Scientist: The target is an unannotated protein from Nocardioides, with the sequence MNLSRRTVLGAGATGAAALAVGPAVEAAAAAAARDLYTRRRFTRLRGRKFQLTDGTRSWSVKLTRVTDLTHAARGEQRSFALTFRRATPGPPQGTYTLRRRGFSPTVFFVVPSDRRRRTYEVVVN

The starting binder is an antibody Fv, numbered sequentially along each chain: VH: EVQLQQSGPELVKPGASVKISCKASGYTKRYYILNWVKQSPEKSLEWIGEMNVKYGLATYNQNFKAKATLTVDQSSSTAYMQLKSLTSEDSAVYYCARHSLRHALFMLLGFEVWGTGTTVTVSS VL: DIQMTQSPASLSASVGATVTITCRTSENMFFMFAWYQQRQGKSPQLLVYALGKLADGVPSRFSGSGSGTQYSLKINSLQSEDVARYYCQHNRNTPYTFGGGTQLEIK

The two are predicted to dock like this:
């Protein structure tokens, strides 16, 4: 799989792809961030606050849990779940960039896990 | 292989309600988002809403908030959409569709699996 | 809500031809763009996701591309089995919206 490559111009570089500099930049970041989707990046950051951003709005979230997925080996580095919490309702389900000072920005699909949208889950698989 | 089986066609009168079911067959060990989509007789597609099956949480297209109610029986993994106060404008084929979550790409995969469709006909 | 304008509404071409279906969007969709094929009497099926990734089992003669507010589905070497209605869709955020569809026929 080279999804990070798929939007990088190597998979289909055309004038249109070149014009949409955002996708190329995101693809390059996604390729680099493939090494960033590891459990150990997050285990030592439990309790820390991050920002989720869609490019225009930001929401503060706190990383509270890093847990195993049922189908994966215990402690698996590339298959795990993250739980984030907010004091107030956060954004709807969607794709956001997770940001923090000193932390390489990482894109996730983030899903509310409660009705009040105060708890969120990310599955890395 | 996951398949989504929907309940059969409905012929109903104006003002009635119907409840359409959507059940996954085959094994799925990932939680997923189940979407509902209306296809009009003119073949336009409209997203009605989504159900996060794991948490029983629904999100609606504003245009359908007064029309549709989404529920799920988590023990049987059967999802339901109830349409109320039916009019001829509600005559359509209704689909459920699975929207899988994949972290590695962190992008939506689109609606990977579609249900068999349920035709609802509202006759005067 | 994100508006989706799909063109053409209908298209007729010969076997072996190359055809292109276009969607214009009211905002940038980045990678969060998909295409569906619906054959007569069948449910829609995912063809392309994440802008240019082919769903499993989809022939390589299909390709998706685009950037900014304009996206295209290209079918090379058109086959008779490609007769269907095609829809674009964004999946950036709710509500998800679909293009109006393109009916493809063989001459």
């Amino acid at each position: 799989m080279n999804l990070s490559r798929r939007t990088v111009l190597g998979a289909g570089a055309t004038g249109a792809a070149a014009l949409a500099v955002g996708p190329a930049v995101e693809a390059a970041a996604a390729a680099a961030a493939r090494d960033l989707y590891t459990r150990r990046r997050f285990t030592r950051l439990r309790g820390r606050k991050f920002q989720l951003t869609d490019g225009t709005r930001s929401w503060s979230v706190k990383l509270t849990r890093v847990t195993d997925l049922t189908h994966a080996a215990r402690g698996e580095q590339r298959s795990f779940a993250l739980t984030f919490r907010r004091a107030t309702p956060g954004p709807p389900q969607g794709t956001y960039t997770l940001r923090r000072r000193g932390f390489s920005p990482t894109v996730f699909f983030v899903v509310p896990s409660d009705r009040r949208r105060r708890t969120y889950e990310v599955v890395v698989n | 292989e996951v398949q989504l089986q929907q309940s059969g066609p409905e012929l109903v009168k104006p003002g009635a309600s119907v409840k359409i079911s959507c059940k996954a067959s085959g094994y799925t060990k990932r939680y997923y988002i189940l979407n509902w989509v209306k296809q009009s007789p003119e073949k336009s597609l409209e997203w009605i809403g989504e159900m996060n099956v794991k948490y029983g949480l629904a999100t609606y297209n504003q245009n359908f908030k007064a029309k549709a109610t989404l529920t799920v029986d988590q023990s049987s993994s059967t999802a339901y959409m109830q349409l109320k106060s039916l009019t001829s404008e509600d005559s359509a084929v209704y689909y459920c569709a699975r929207h899988s979550l994949r972290h590695a790409l962190f992008m939506l995969l689109g609606f990977e699996v579609w249900g068999t469709g349920t035709t609802v006909t509202v006759s005067s | 809500d994100i508006q989706m304008t799909q063109s053409p509404a209908s298209l007729s071409a010969s076997v072996g031809a190359t055809v292109t279906i276009t969607c214009r969007t009211s905002e940038n969709m980045f990678f969060m763009f998909a295409w569906y094929q619906q054959r007569q009497g069948k449910s829609p099926q995912l063809l392309v996701y994440a802008l240019g990734k082919l769903a499993d089992g989809v022939p390589s003669r299909f390709s998706g591309s685009g950037s900014g507010t304009q996206y295209s589905l290209k079918i090379n070497s058109l086959q008779s089995e490609d007769v269907a209605r095609y829809y674009c869709q964004h999946n950036r955020n709710t509500p998800y919206t679909f293009g109006g569809g393109t009916q493809l026929e063989i001459k």

How does it sit?

Colleague: It has no confident pose on the target. All the structures and binding effects here are computed, with none measured in a laboratory.

Scientist: What does VL A50E do?

Colleague: It scores below the start, which remains the incumbent. Neither alanine nor glutamate at this CDR-L2 position gives a reliable pose, so contacts cannot say why.

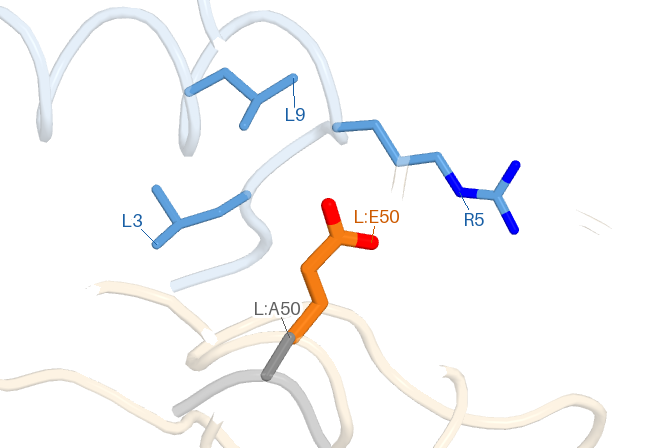
VL A50E near target L3, R5 and L9, with the old side chain gray, the new one orange and the target blue. Here and below, any dashes link polar atoms that lie close in one sampled model; the text counts only contacts that most of the models share.

Scientist: And VH L105P with VL M29Y?

Colleague: The mutant is predicted to be beneficial and becomes the incumbent. A pose emerges, with VH P105 in CDR-H3 against target Y37, while VL Y29 makes no lasting contact. Proline can stiffen a loop and stack on aromatic rings, but either swap could be responsible.

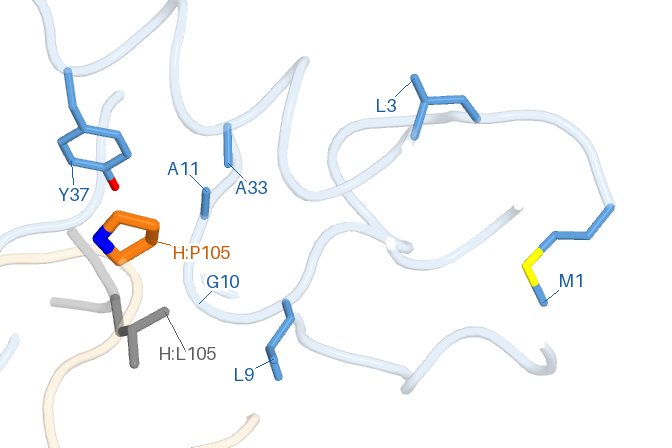
VH L105P with target L9, A33 and Y37.

Scientist: What about VL F31N, in CDR-L1?

Colleague: It is predicted to be neutral and is not kept. The phenylalanine rests on target V107; asparagine gives that up and the pose moves. That hydrophobic contact seems dispensable here.

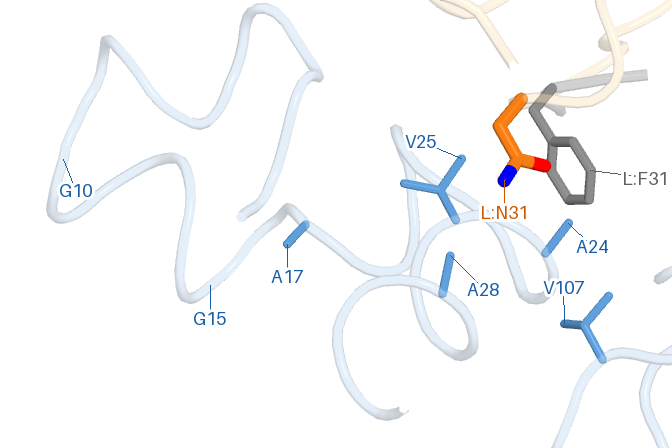
VL F31N with target V25, A28 and V107.

Scientist: How does VH R30G/P105N fare?

Colleague: It scores level with the incumbent, which stays. VH R30 only grazes target T70, and glycine loses that touch. Position 105 trades target Y37 for V124 as the pose shifts. VH F106 takes over Y37 while VH H99 leaves target F109, so gains and losses may cancel.

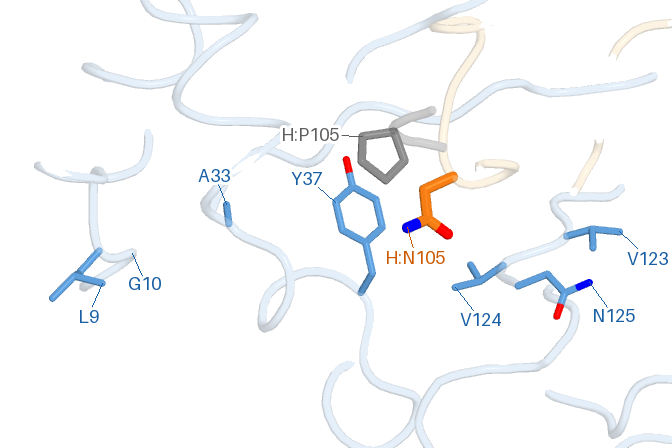
VH P105N with target Y37, V123 and V124.

Scientist: And VH A104G?

Colleague: The calculation has no real preference, so alanine stays. Removing its methyl group reduces packing on target Y37 to a light touch, and in the shifted pose VL R92 loses a hydrogen bond to the backbone of target D54. Neither appears essential here.

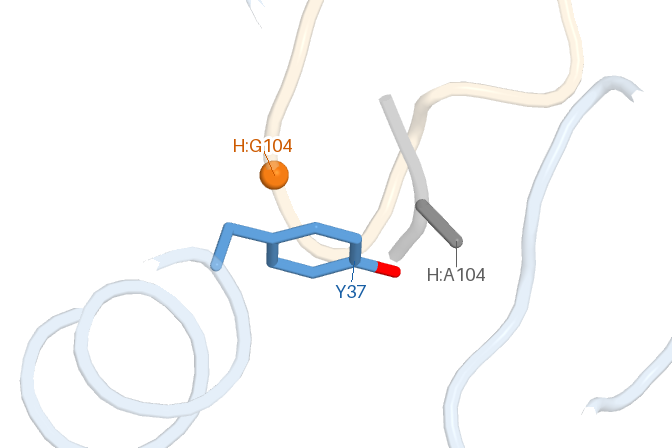
VH A104G and target Y37, with the old binder laid onto the new pose.

Scientist: What happens with VH Y55W/L57Y and VL N93D?

Colleague: They are strongly disfavored by the calculation and dropped. In the incumbent's CDR-H2, Y55 lies on target S113 and hydrogen bonds to E121, and L57 covers target S113, D114 and R115. VL N93 skims the target around Q93. The mutant has no dependable pose. Larger rings may crowd the target's loop, though the new charge could also matter.

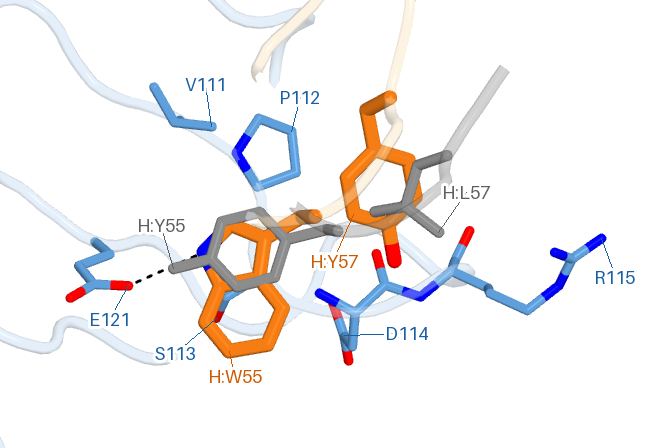
VH Y55W/L57Y with target S113, D114, R115 and E121.

Scientist: What about VH G56E/A104G/L108D?

Colleague: This mutant scores above the incumbent and replaces it. The pose shifts, yet position 56 still only brushes target R115, position 104 goes from packing on target Y37 to grazing N125, and position 108 makes no steady contact either way. Glutamate near arginine could be helpful, but no salt bridge appears, and the contacts leave the gain unexplained.

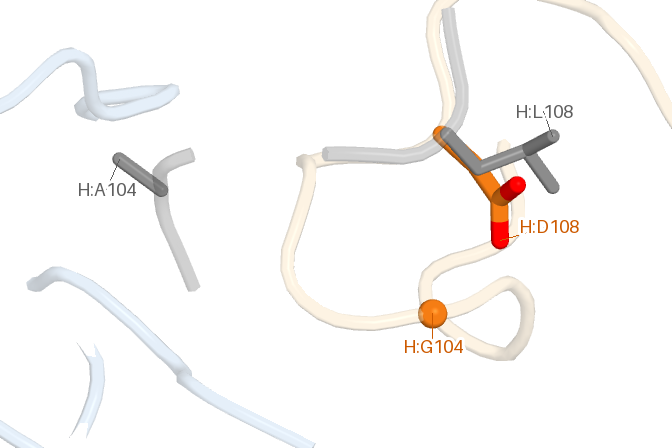
VH A104G/L108D, with the old binder laid onto the new pose and no target residue close enough to draw.

Scientist: And VH T59K/P105G?

Colleague: It is computed to be highly unfavorable, so the incumbent stands. VH T59 has no stable contact to lose, whereas P105 lies against target Y37, and the mutant loses the pose altogether. Glycines at both 104 and 105 may leave CDR-H3 too flexible, but the lysine cannot be cleared.

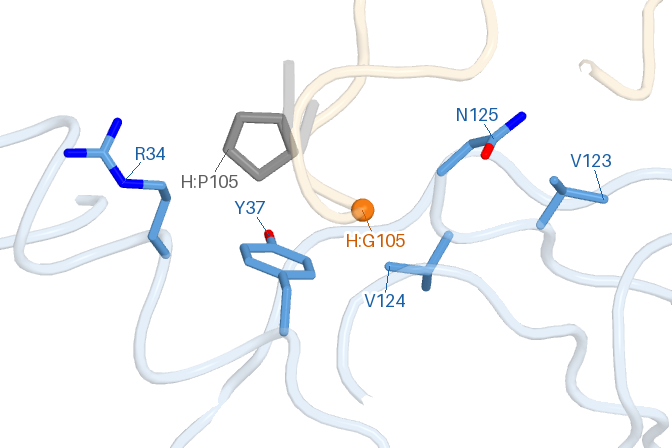
VH P105G with target R34, Y37 and V124.

Scientist: How about VH N52M?

Colleague: It scores far below the incumbent and is discarded. This CDR-H2 asparagine just reaches target V111 and P112, and with methionine no confident pose remains. A short polar side chain may be needed to shape the loop or to fit the available space.

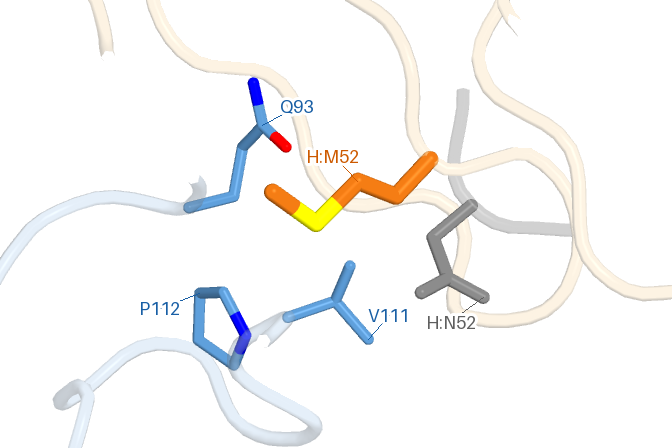
VH N52M with target Q93, V111 and P112.

Scientist: What does VH Y31N/F106L do?

Colleague: The pair is predicted to be deleterious and is left behind. VH Y31 in CDR-H1 packs against target V123, and VH F106 against target M1; neither smaller replacement holds a contact. VH I33 and E50 settle on target Q93 in the shifted pose, apparently too little to make up for the lost rings.

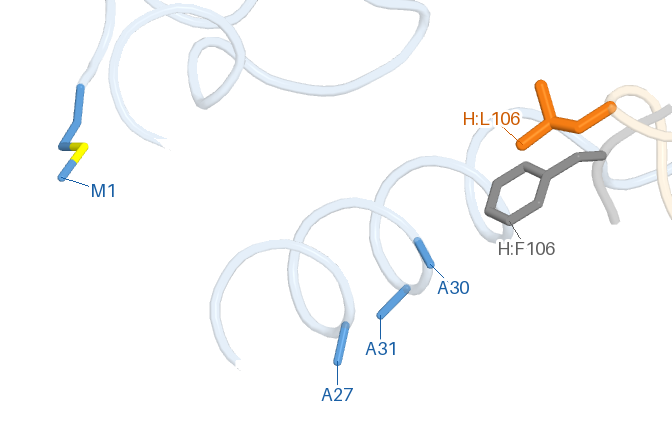
VH F106L with target M1, A27, A30 and A31.

Scientist: And VL R92P, in CDR-L3?

Colleague: The calculation disfavors it, so arginine stays. Proline preserves backbone hydrogen bonding to target T95, but the pose moves. VH H103 gains target Y37 and V124, while VH I33 leaves target F109 and VL T94 loses its backbone bond to target Q93. Proline's constrained backbone may disturb the neighboring pairing.

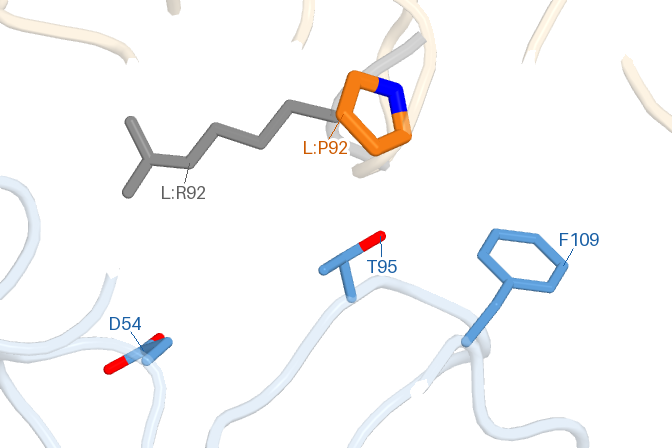
VL R92P with target D54, T95 and F109.

Scientist: What about VH H103N?

Colleague: It is computed to be favorable and becomes the incumbent. Histidine has no steady contact here. In a shifted pose, asparagine nestles against target Y37, F108, F109 and V124, hydrogen bonds to the backbone of F109 and V123, and pairs its own backbone with V123 and N125. Its compact amide both donates and accepts hydrogen bonds, which plausibly suits exposed strand backbone.

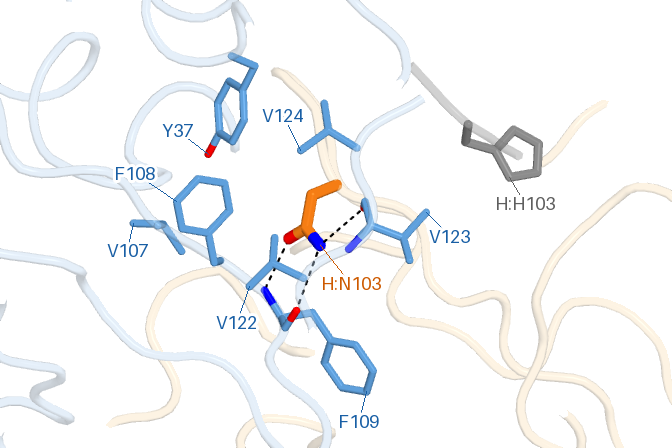
VH H103N with target Y37, F108, F109, V123 and V124, the old binder laid onto the new pose.

Scientist: And VH I33L with VL F31N?

Colleague: The mutant scores far above the incumbent and takes its place. VH L33 keeps isoleucine's contact with target F109 but releases Q93, and VL N31 gives up faint contacts with target T95 and V107. As the pose adjusts, VL N93 gains a hydrogen bond to target Y96, and VH N103 loses its backbone bond to N125. These modest changes hardly explain so large a gain. VL F31N alone is neutral on an earlier incumbent, but that does not isolate the leucine's effect here.

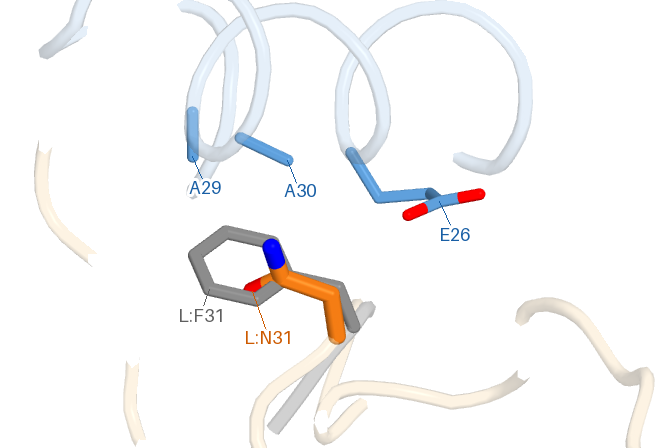
VL F31N with target E26, A29 and A30, the old binder laid onto the new pose.

Scientist: How does VH Y31I/T59N with VL N93I fare?

Colleague: It is predicted to be severely deleterious and is not kept. VH I31 still rests on target V123, and position 59 loses only a glancing contact with target Q93. VL I93, however, cannot form asparagine's hydrogen bond to target Y96. The pose shifts, and despite new contacts elsewhere, VH F106 leaves target T95 and V107, and VH N103 leaves V122. The lost bond is a plausible cause, though unproven.

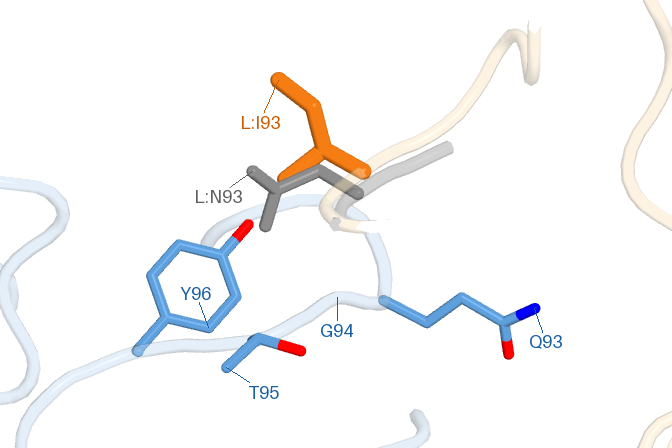
VL N93I with target Q93, G94, T95 and Y96.

Scientist: What about VH E112D with VL F30L?

Colleague: That scores below the incumbent, which stays. Neither acid at VH 112 holds a contact. VL F30 lies on A18 and L19 in a target helix, whereas leucine merely brushes target G12. The shifted pose adds some CDR-H3 contacts but takes VH L33 off target F109, and VH F106 off T95 and V107.

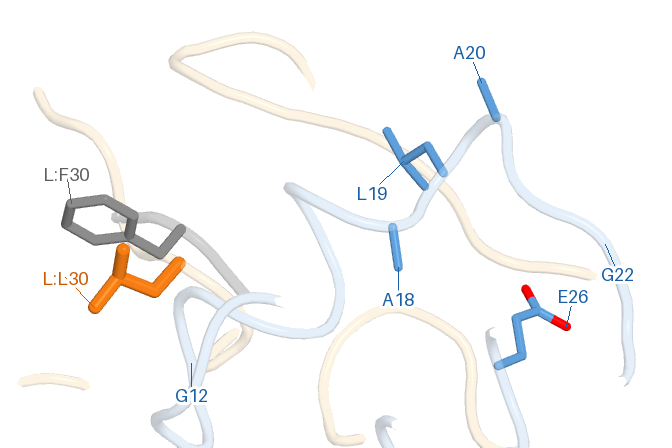
VL F30L with target G12, A18 and L19.

Scientist: And VH R102K with VL F30L?

Colleague: It is computed to be unfavorable and is dropped. Lysine grazes target N125 just as arginine does. VL L30 again loses the helix, and the hydrogen bonds from VL N93 to target Y96 and VL T94 to target Q93 disappear. Two declines sharing F30L suggest that the broad ring matters, although that swap never appears alone.

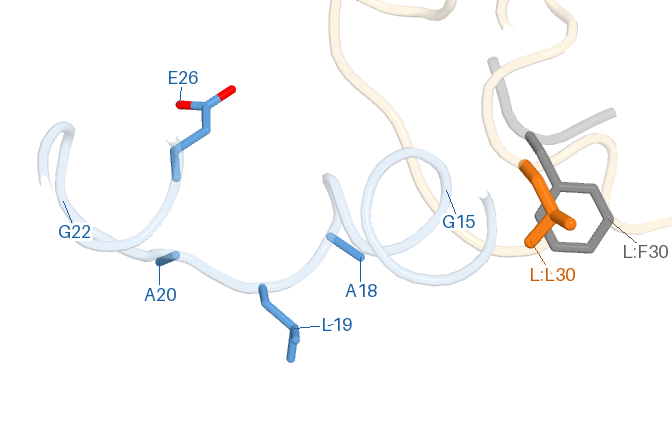
VL F30L with target A18, L19 and A20.

Scientist: Where does that leave the design?

Colleague: The best carries VH I33L/G56E/H103N/A104G/L105P/L108D and VL M29Y/F31N. It scores far above the start and has a confident predicted interface. Its sequence is VH: EVQLQQSGPELVKPGASVKISCKASGYTKRYYLLNWVKQSPEKSLEWIGEMNVKYELATYNQNFKAKATLTVDQSSSTAYMQLKSLTSEDSAVYYCARHSLRNGPFMDLGFEVWGTGTTVTVSS VL: DIQMTQSPASLSASVGATVTITCRTSENYFNMFAWYQQRQGKSPQLLVYALGKLADGVPSRFSGSGSGTQYSLKINSLQSEDVARYYCQHNRNTPYTFGGGTQLEIK

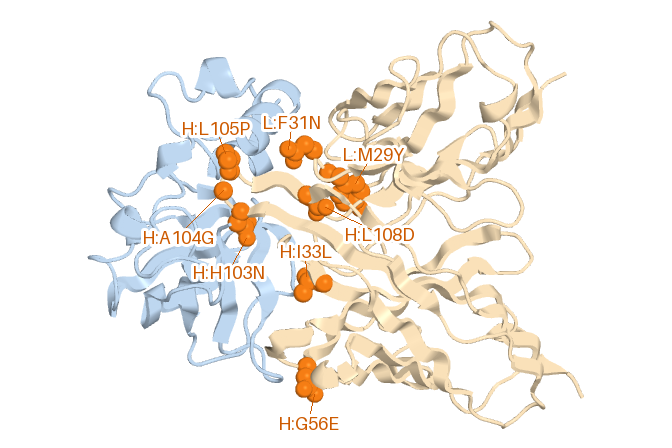
The final complex, with the target pale blue, the binder pale orange and side chains that differ from the start as orange spheres.

Scientist: So what does this target want from a binder?

Colleague: The predictions favor covering its hydrophobic strands while hydrogen bonding to their backbone. Target F109 is central, met by VH L33, H99, L101, N103 and F106. The clearest single gain is the small amide at VH 103. Around it, the favored design has rings: VH F106 on target T95 and V107 through F109, VH P105 on target R34 and Y37, VH Y31 on target V123, and VL F30 on target A18 and L19.

Polar groups secure the flanks. VH K54 forms a salt bridge and VH Y55 a hydrogen bond with target E121, beside VH L57 on the P112 to R115 stretch. VH E50 bonds to target Q93, and VL R92, N93 and T94 bond along target Q93 to Y96.

The calculation disfavors methionine at VH 52, proline at VL 92 and glutamate at VL 50. More tentatively, since these swaps come in groups, it argues against bulkier rings at VH 55 and 57, glycine at VH 105, replacing VL N93, and shrinking the aromatics at VH 31, VH 106 and VL 30.